Biochemist: The target is KorSA, a GntR-family transcriptional regulator from Actinomycetes, possibly just one domain of it: MDVPAVPHRGRHQADHVHRRPTNPPPDLSRLVCRSSTTTPPRLGGVRRVLVRRRRYLLDGRPVEFAASYLPLDIARGTQIAEPNPGPGGIYARLEELGHRLDHFEEEIRARMPSPDEVRTLRLASGVPVIHLIRTAFDTEGQAVEVCDTVMAADAYVLAYQLPAM

The starting design is a 90-residue minibinder: DEEYAMFFGELPYETEDGNEYELPVPDVFDLGKDEEVYILDLEPDPDDPDIVNATLKNDDNITRFTVLLGEDGDAELESFDFSLLEEDDE

In silico complex, binder last:
Amino acid sequence: MDVPAVPHRGRHQADHVHRRPTNPPPDLSRLVCRSSTTTPPRLGGVRRVLVRRRRYLLDGRPVEFAASYLPLDIARGTQIAEPNPGPGGIYARLEELGHRLDHFEEEIRARMPSPDEVRTLRLASGVPVIHLIRTAFDTEGQAVEVCDTVMAADAYVLAYQLPAM
Amino acid sequence: DEEYAMFFGELPYETEDGNEYELPVPDVFDLGKDEEVYILDLEPDPDDPDIVNATLKNDDNITRFTVLLGEDGDAELESFDFSLLEEDDE
Repeated sequence: MDVPAVPHRGRHQADHVHRRPTNPPPDLSRLVCRSSTTTPPRLGGVRRVLVRRRRYLLDGRPVEFAASYLPLDIARGTQIAEPNPGPGGIYARLEELGHRLDHFEEEIRARMPSPDEVRTLRLASGVPVIHLIRTAFDTEGQAVEVCDTVMAADAYVLAYQLPAM
Repeated sequence: DEEYAMFFGELPYETEDGNEYELPVPDVFDLGKDEEVYILDLEPDPDDPDIVNATLKNDDNITRFTVLLGEDGDAELESFDFSLLEEDDE
């Protein structure tokens, strides 16, 4: 994943918007979390997921909320389960644990915010949110992380460099 | 002193039967923190296969919620309850 070192910034103040140069949004209906069974589906399975929740502010305004979901079996007892996941973030930790990343799949939707989102992101009337769901896949085809992100649409530009292939 | 926000996440979820849903996840978090880590437990209801009982929990708080699995991949939040953890009381 070639991700520019540009953090999410509100209000398009410098075109320094986080981009994800991965494939177009695919069907994101599959997450490794379905493998509360590492076996074929069975009744009564219990599913446990580690959730990393983050927020970003610009000038004191929350402009983004994100939740990363990772199978607990992968994340428990590792630095992924700590507030600071270390250099390179959770993807670097996943690589160190043997989950070599192969690609990302993203789904991007523009929608009107819920009342709670209006309040917490302090959205002006008529401002939509950008809802982005990104799934990280390892080389075995396993989804190892889903990141569910909601951004104030008036604060972000999503920009991509994609191989012409 | 503490300020909380609620955000509804969407988690792609597959039942043991292979049916796929976009599971609503009520995410109540402390605005005084930049990053938090939670455990999400998803448990099919023993008496109703269309219900998933869930908890989203860290050291400080817990959100308990119930999702109704519907037709064509629909999943709807039935209820949720947010509380601060000072002792086990469930």

How does it sit on the target?

Structural biologist: Every structure and outcome here is computed, and none is confirmed by experiment. The binder's third strand and the loop before it pair, backbone to backbone, with the target strand running from Arg47 to Arg55. Binder Asp34, Glu35 and Asp41 form salt bridges with arginines along it, while Val37, Ile39 and Leu40 add hydrophobic packing. On the binder's first strand, Phe7 rests against target Phe65, Glu10 pairs with target Arg109, and Leu11 meets target Tyr69.

Biochemist: How does the D34E+E35F mutant fare against the starting design?

Structural biologist: It is predicted to fare far worse, with no reliable bound arrangement. Binder Asp34 normally pairs with target Arg55, and binder Glu35 with target Arg52. Lengthening one acid and replacing the other with a ring could disturb both salt bridges, but the effects cannot be separated.

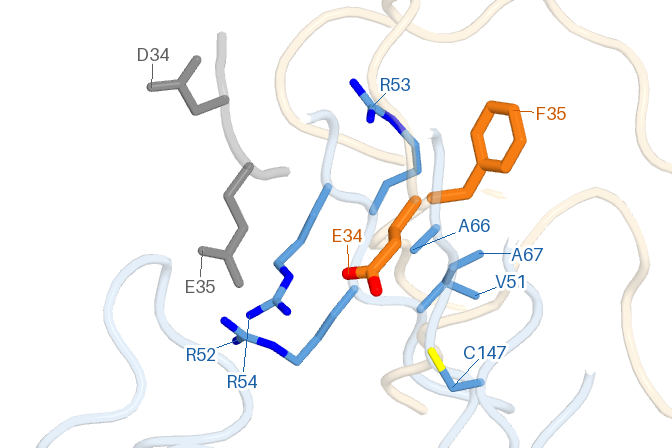
D34E+E35F laid onto the earlier pose near target Arg52, Arg53 and Arg54, with old side chains gray, new ones orange and target residues blue. Only one of the repeated predictions is pictured each time, with dashes for its possible hydrogen bonds; the discussion ignores those that don't recur across predictions.

Biochemist: Tell me whether G9R+E43K gains or loses affinity.

Structural biologist: It loses a great deal of predicted affinity and cannot be placed with confidence. Binder Gly9 grazes target Tyr69 and Asp148, while binder Glu43 has no lasting partner. Both mutations add positive charge, which an arginine-rich surface may resist.

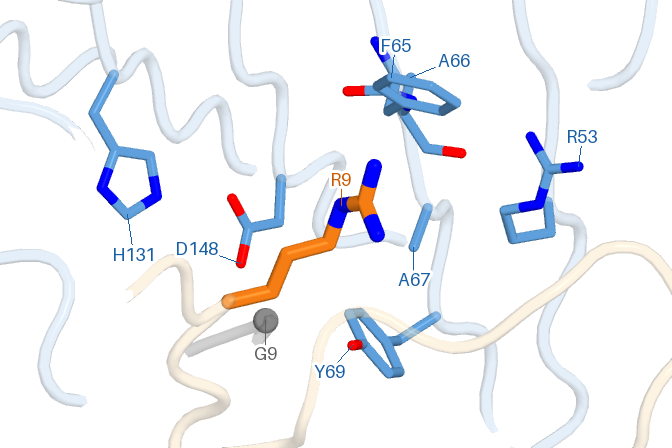
G9R laid onto the earlier pose near target Phe65, Tyr69 and Asp148.

Biochemist: What does E14G do to binding?

Structural biologist: It sharply weakens modelled binding and leaves the pose uncertain. Binder Glu14 has no consistent target contact to lose, so contacts do not explain this. Glycine might loosen the first strand.

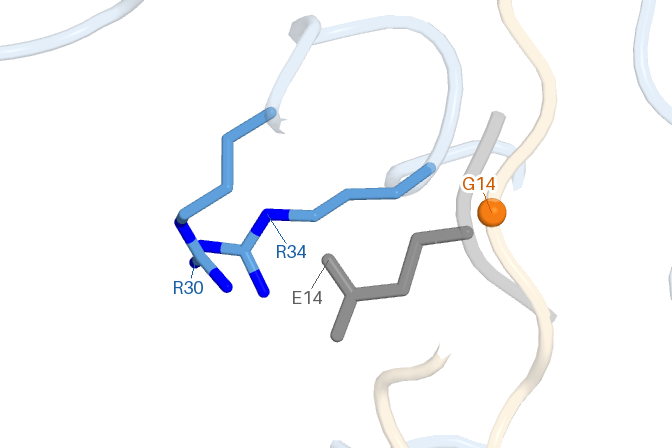
E14G laid onto the earlier pose near target Arg30 and Arg34.

Biochemist: Could K33Q weaken the interaction?

Structural biologist: Yes, it is predicted to weaken it greatly, and no convincing complex emerges. Binder Lys33, in a loop, hydrogen-bonds to target Arg55 through its backbone. Glutamine could do the same, so the cause is unclear.

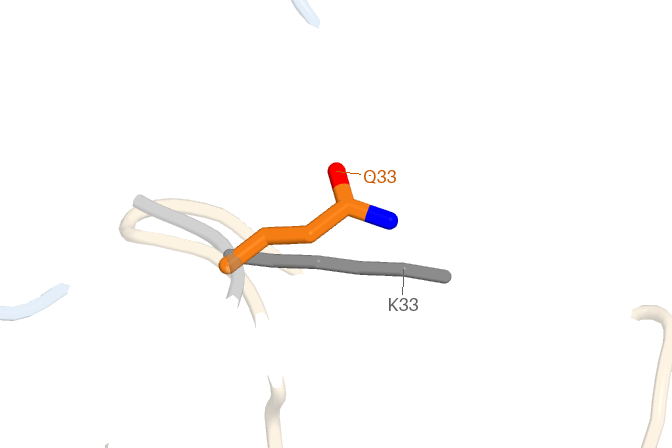
K33Q, with no target residue close enough to be drawn.

Biochemist: Can E20W out-bind the running best?

Structural biologist: No, it falls far short in the prediction, without a dependable pose. Binder Glu20, on the second strand, holds no steady contact, so there is no lost interaction to blame.

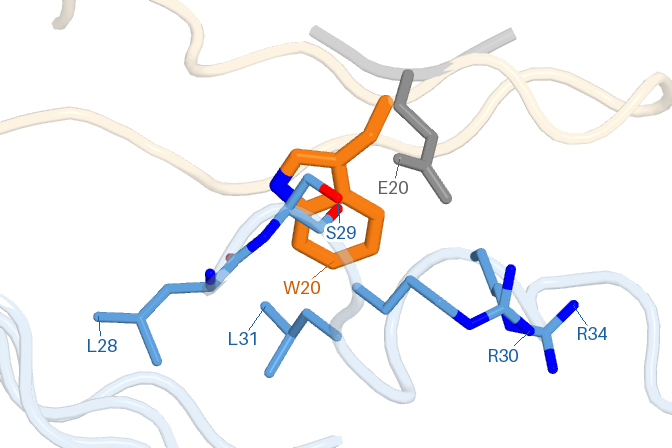
E20W laid onto the earlier pose near target Leu28, Arg30 and Leu31.

Biochemist: How does L11R compare with the running best?

Structural biologist: It is computed to fare far worse, and its placement is unresolved. Binder Leu11 lies against target Tyr69, and a charged side chain probably suits that hydrophobic spot poorly. The starting design remains the running best.

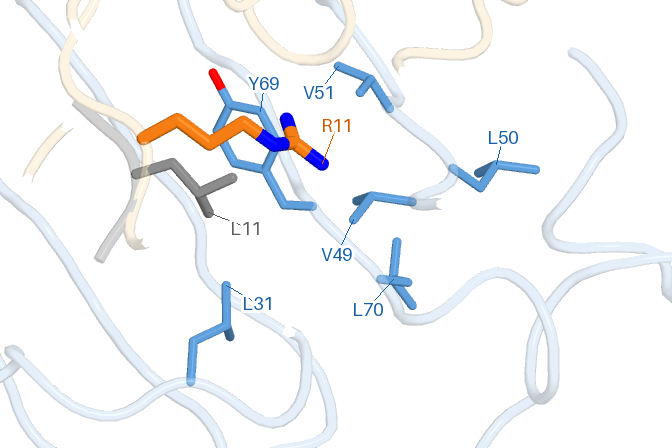
L11R laid onto the earlier pose near target Val49, Val51 and Tyr69.

Biochemist: Does E10R gain or lose affinity?

Structural biologist: It gains predicted affinity and becomes the running best. Binder Arg10 keeps the backbone hydrogen bond to target Asp148 and leans on target Ile133 instead of His131, but it trades the salt bridge with target Arg109 for neighboring like charges. The pose also shifts: binder Pro12 and Glu22 reach target Pro41 and Pro40, and the backbone of binder Val28 bonds to target Arg53. Those gains may outweigh the repulsion.

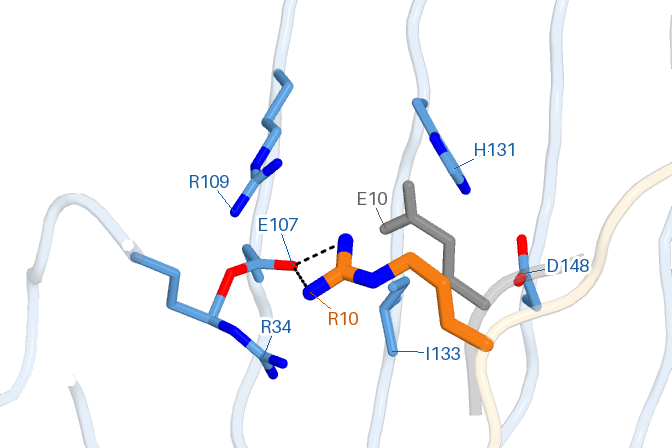
E10R beside target Arg109, His131, Ile133 and Asp148.

Biochemist: What does adding L11F do to binding?

Structural biologist: It strengthens modelled binding, making E10R+L11F the running best. Where leucine meets only target Tyr69, binder Phe11 also reaches Leu43 and Val49, so the ring seems to fill this hydrophobic patch better. Binder Pro12 and Glu14 gain backbone hydrogen bonds with target Gly44, although packing against target Pro40, Pro41 and Arg42 is lost.

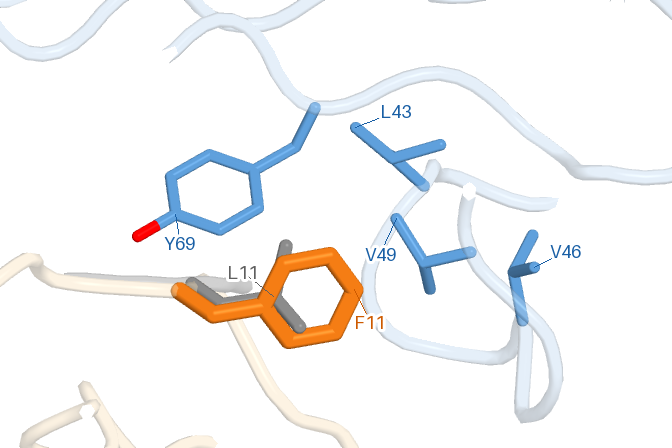
L11F among target Leu43, Val46, Val49 and Tyr69.

Biochemist: Could F11W+K33R weaken the interaction?

Structural biologist: Yes, a large loss is expected. Binder Trp11 keeps phenylalanine's partners, while the backbone bond from binder position 33 moves from target Arg53 to Arg55. The pose shifts, and binder Arg10 and Pro12 lose their backbone bonds to target Asp148 and Gly44. The larger ring may displace the first strand, but neither mutation is tested alone.

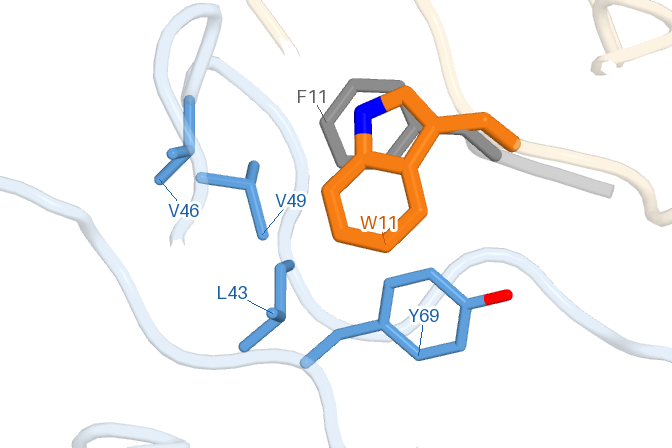
F11W near target Leu43, Val49 and Tyr69, with the old binder laid onto the new pose.

Biochemist: Can E35V out-bind the running best?

Structural biologist: No, it is predicted to fall far short, with no trustworthy pose. Binder Glu35 pairs with target Arg52 and lies against Arg54. Valine cannot form that salt bridge, and in this background apparently nothing compensates.

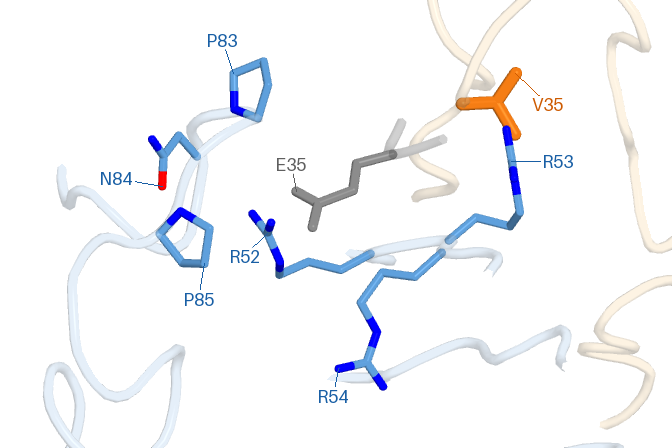
E35V laid onto the earlier pose near target Arg52, Arg54 and Pro83.

Biochemist: How does F29R fare against the running best?

Structural biologist: About equally in the prediction, so it is not kept. Like phenylalanine, binder Arg29 rests on target Arg53 and Phe65 from the second strand, despite sharing Arg53's charge. Its long side chain may stand in for the ring, while contacts elsewhere are both gained and lost.

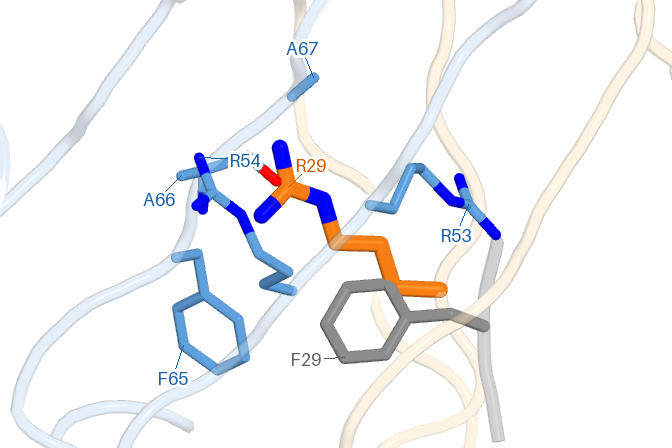
F29R beside target Arg53 and Phe65.

Biochemist: Tell me whether F11A gains or loses affinity.

Structural biologist: It loses predicted affinity heavily. Binder Ala11 still touches target Tyr69 but cannot reach Leu43 or Val49. The pose shifts, and binder Arg10 exchanges its backbone bond to target Asp148 for a salt bridge. This suggests that filling the hydrophobic patch helps hold the first strand in place.

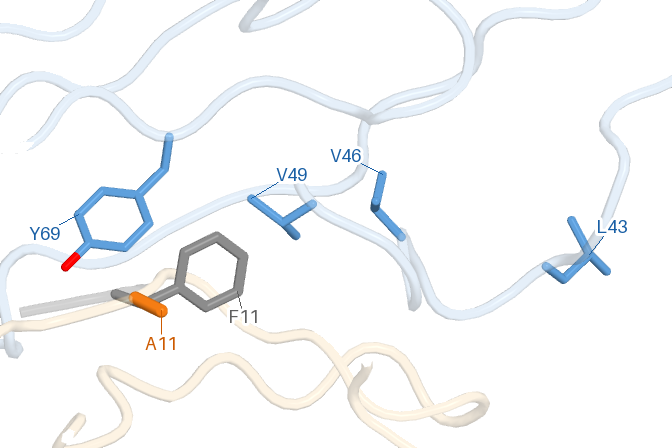
F11A among target Leu43, Val46, Val49 and Tyr69.

Biochemist: What does E20V+L42I do to binding?

Structural biologist: It greatly weakens computed binding, and the binder adopts a different pose. Binder position 20 has no stable partner before or after, while Ile42 loses leucine's backbone pairing and packing with target Arg47. Branching near the backbone may fit badly there, though L42I is not isolated.

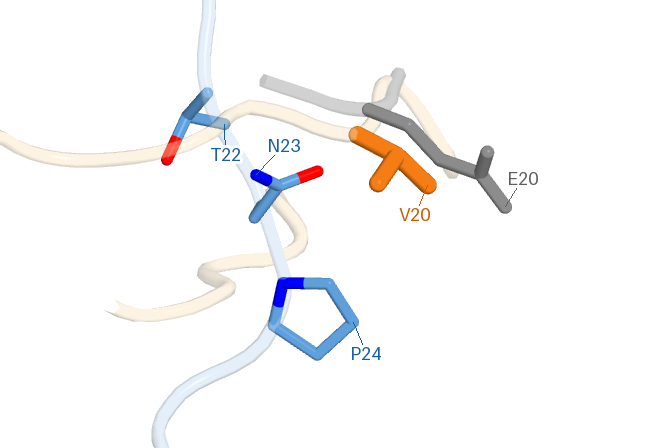
E20V near target Thr22, Asn23 and Pro24, with the old binder laid onto the new pose.

Biochemist: Could G9R+K33Q weaken the interaction?

Structural biologist: Yes, it is expected to weaken it. Binder Arg9 gains packing against target Ala67 and a salt bridge with Asp148, which glycine only brushes. However, binder Gln33 loses lysine's backbone bond to target Arg53, and binder Pro12 loses its bond to target Gly44. Either mutation could be responsible, and a new salt bridge does not guarantee an overall gain.

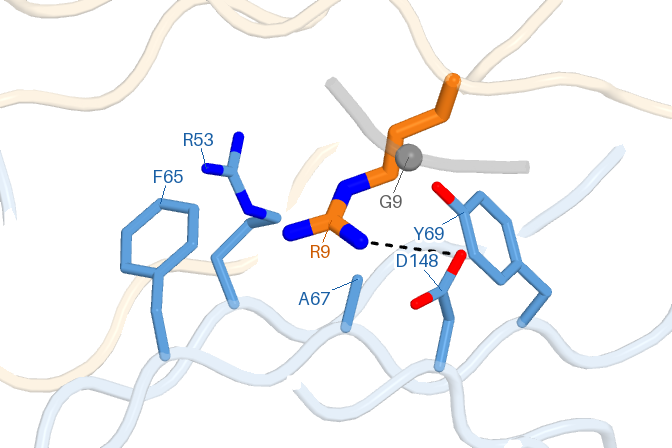
G9R beside target Ala67, Tyr69 and Asp148.

Biochemist: Can E20V+E35V out-bind the running best?

Structural biologist: Yes, it is predicted to, and both mutations are carried forward. Binder Val20 settles against target Pro40 and Arg42, where glutamate has no steady contact. Binder Val35 gives up target Arg52 and Arg54 for Pro83. The backbone bonds to target Gly44 disappear, but so does a close approach of like charges between binder Glu22 and target Glu107. Since E35V alone does so poorly, and E20V does poorly alongside L42I, the benefit seems to depend on context. Perhaps the packing at Val20 makes the lost salt bridge affordable.

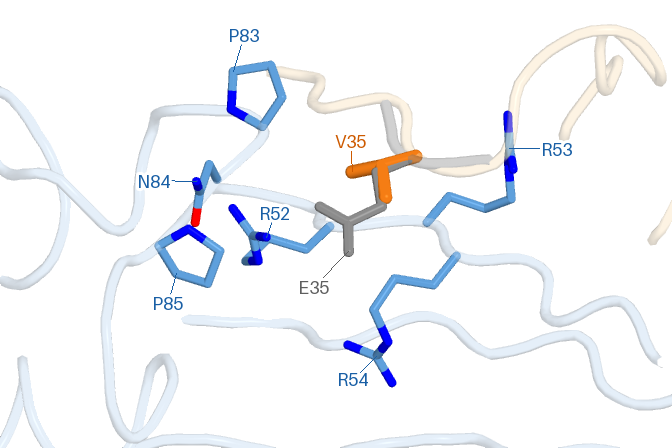
E35V beside target Arg52, Arg54 and Pro83.

Biochemist: Briefly, how does M6V fare against the running best?

Structural biologist: It is modelled as about equal and is not kept. Methionine and valine at this first-strand position both merely skim target Asp116, so probably little depends on the choice.

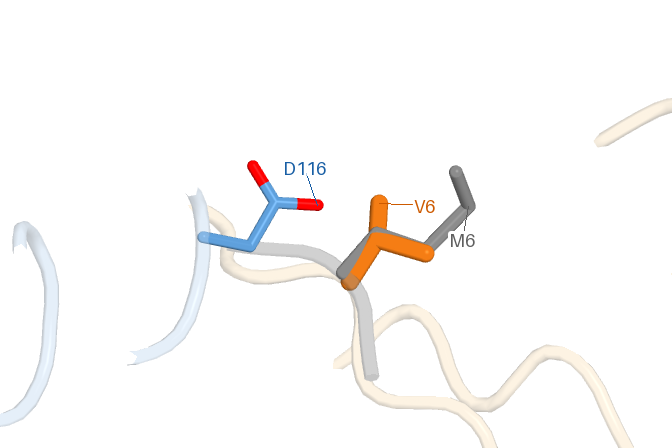
M6V beside target Asp116.

Biochemist: Does V35W+L42E gain or lose affinity?

Structural biologist: It suffers a large loss of predicted affinity. Binder Trp35 lies on target Arg54 instead of Pro83. Binder Glu42 loses the backbone bond and packing with target Arg47, forming no salt bridge in return, and binder Pro44 lets go of that arginine too. This again hints that Leu42 matters, although the tryptophan may share the blame.

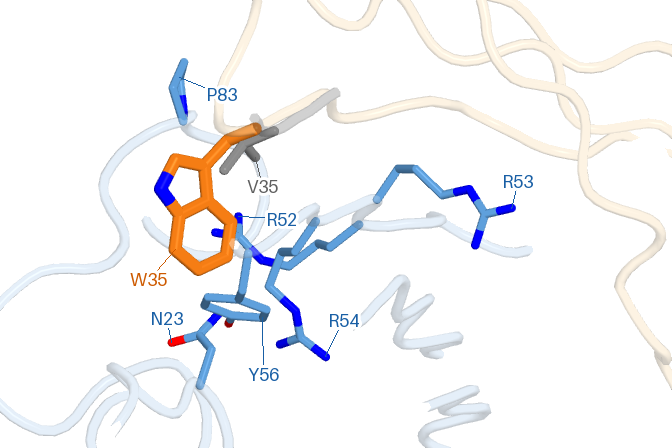
V35W near target Arg52, Arg54, Tyr56 and Pro83.

Biochemist: What does D30E+D72F do to binding?

Structural biologist: It weakens predicted binding severely, leaving no well-defined complex. Binder Asp30, on the second strand, hardly reaches target Arg53, and binder Asp72 sits in a loop with no regular target partner. The contacts do not account for the loss.

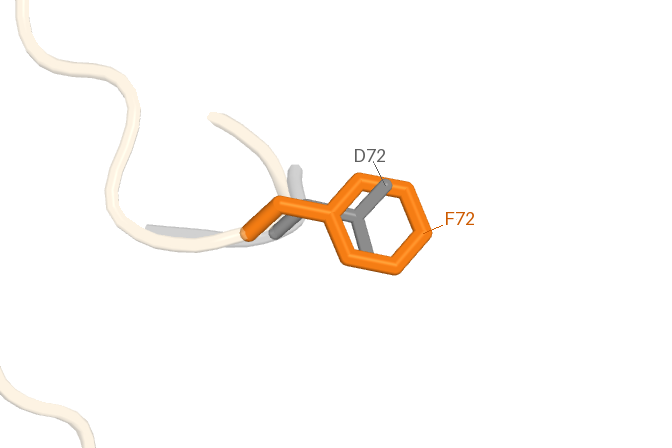
D72F laid onto the earlier pose, with no target residue close enough to be drawn.

Biochemist: Which design comes out best overall?

Structural biologist: The E10R+L11F+E20V+E35V mutant, which has a confidently modelled interface and is predicted to bind far better than the start: DEEYAMFFGRFPYETEDGNVYELPVPDVFDLGKDVEVYILDLEPDPDDPDIVNATLKNDDNITRFTVLLGEDGDAELESFDFSLLEEDDE

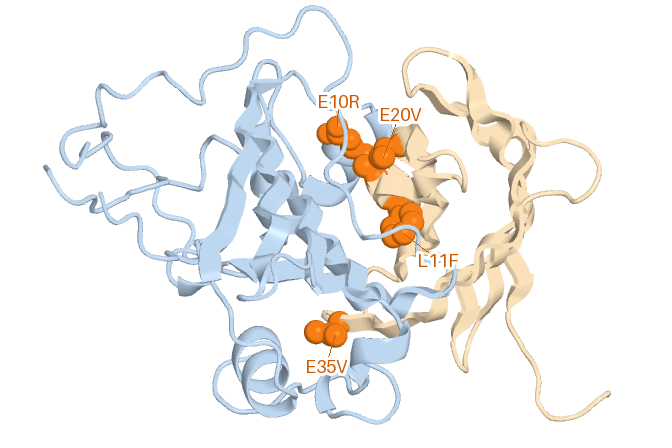
The whole final complex, with the target pale blue, the binder pale orange and the side chains changed by E10R+L11F+E20V+E35V as orange spheres.

Biochemist: So what does this target want from a binder?

Structural biologist: The predictions favor a strand that pairs along target Arg47 to Arg55, through the backbones of binder Asp34, Glu36, Tyr38, Leu40 and Leu42. Acids at binder positions 34, 36 and 41 meet target Arg55, Arg53 and Arg48, while hydrophobic Val37, Ile39 and Leu40 cover the target's nearby leucines and valines.

Beside that strand, they favor phenylalanine at binder position 11, against target Leu43, Val46, Val49 and Tyr69. Arginine does better than glutamate at binder position 10, and valines at 20 and 35, introduced together, meet the target loops at Pro40 and Pro83. Binder position 29 accepts phenylalanine or arginine, and position 6 methionine or valine.

They disfavor alanine or arginine at binder position 11, and E35V without Val20. Trp11, Arg9 and replacements of Leu42 also look risky, though they appear only in double mutants. Finally, E14G, E20W and K33Q each do badly in the starting design, so a side chain with no obvious target contact is not necessarily free to change.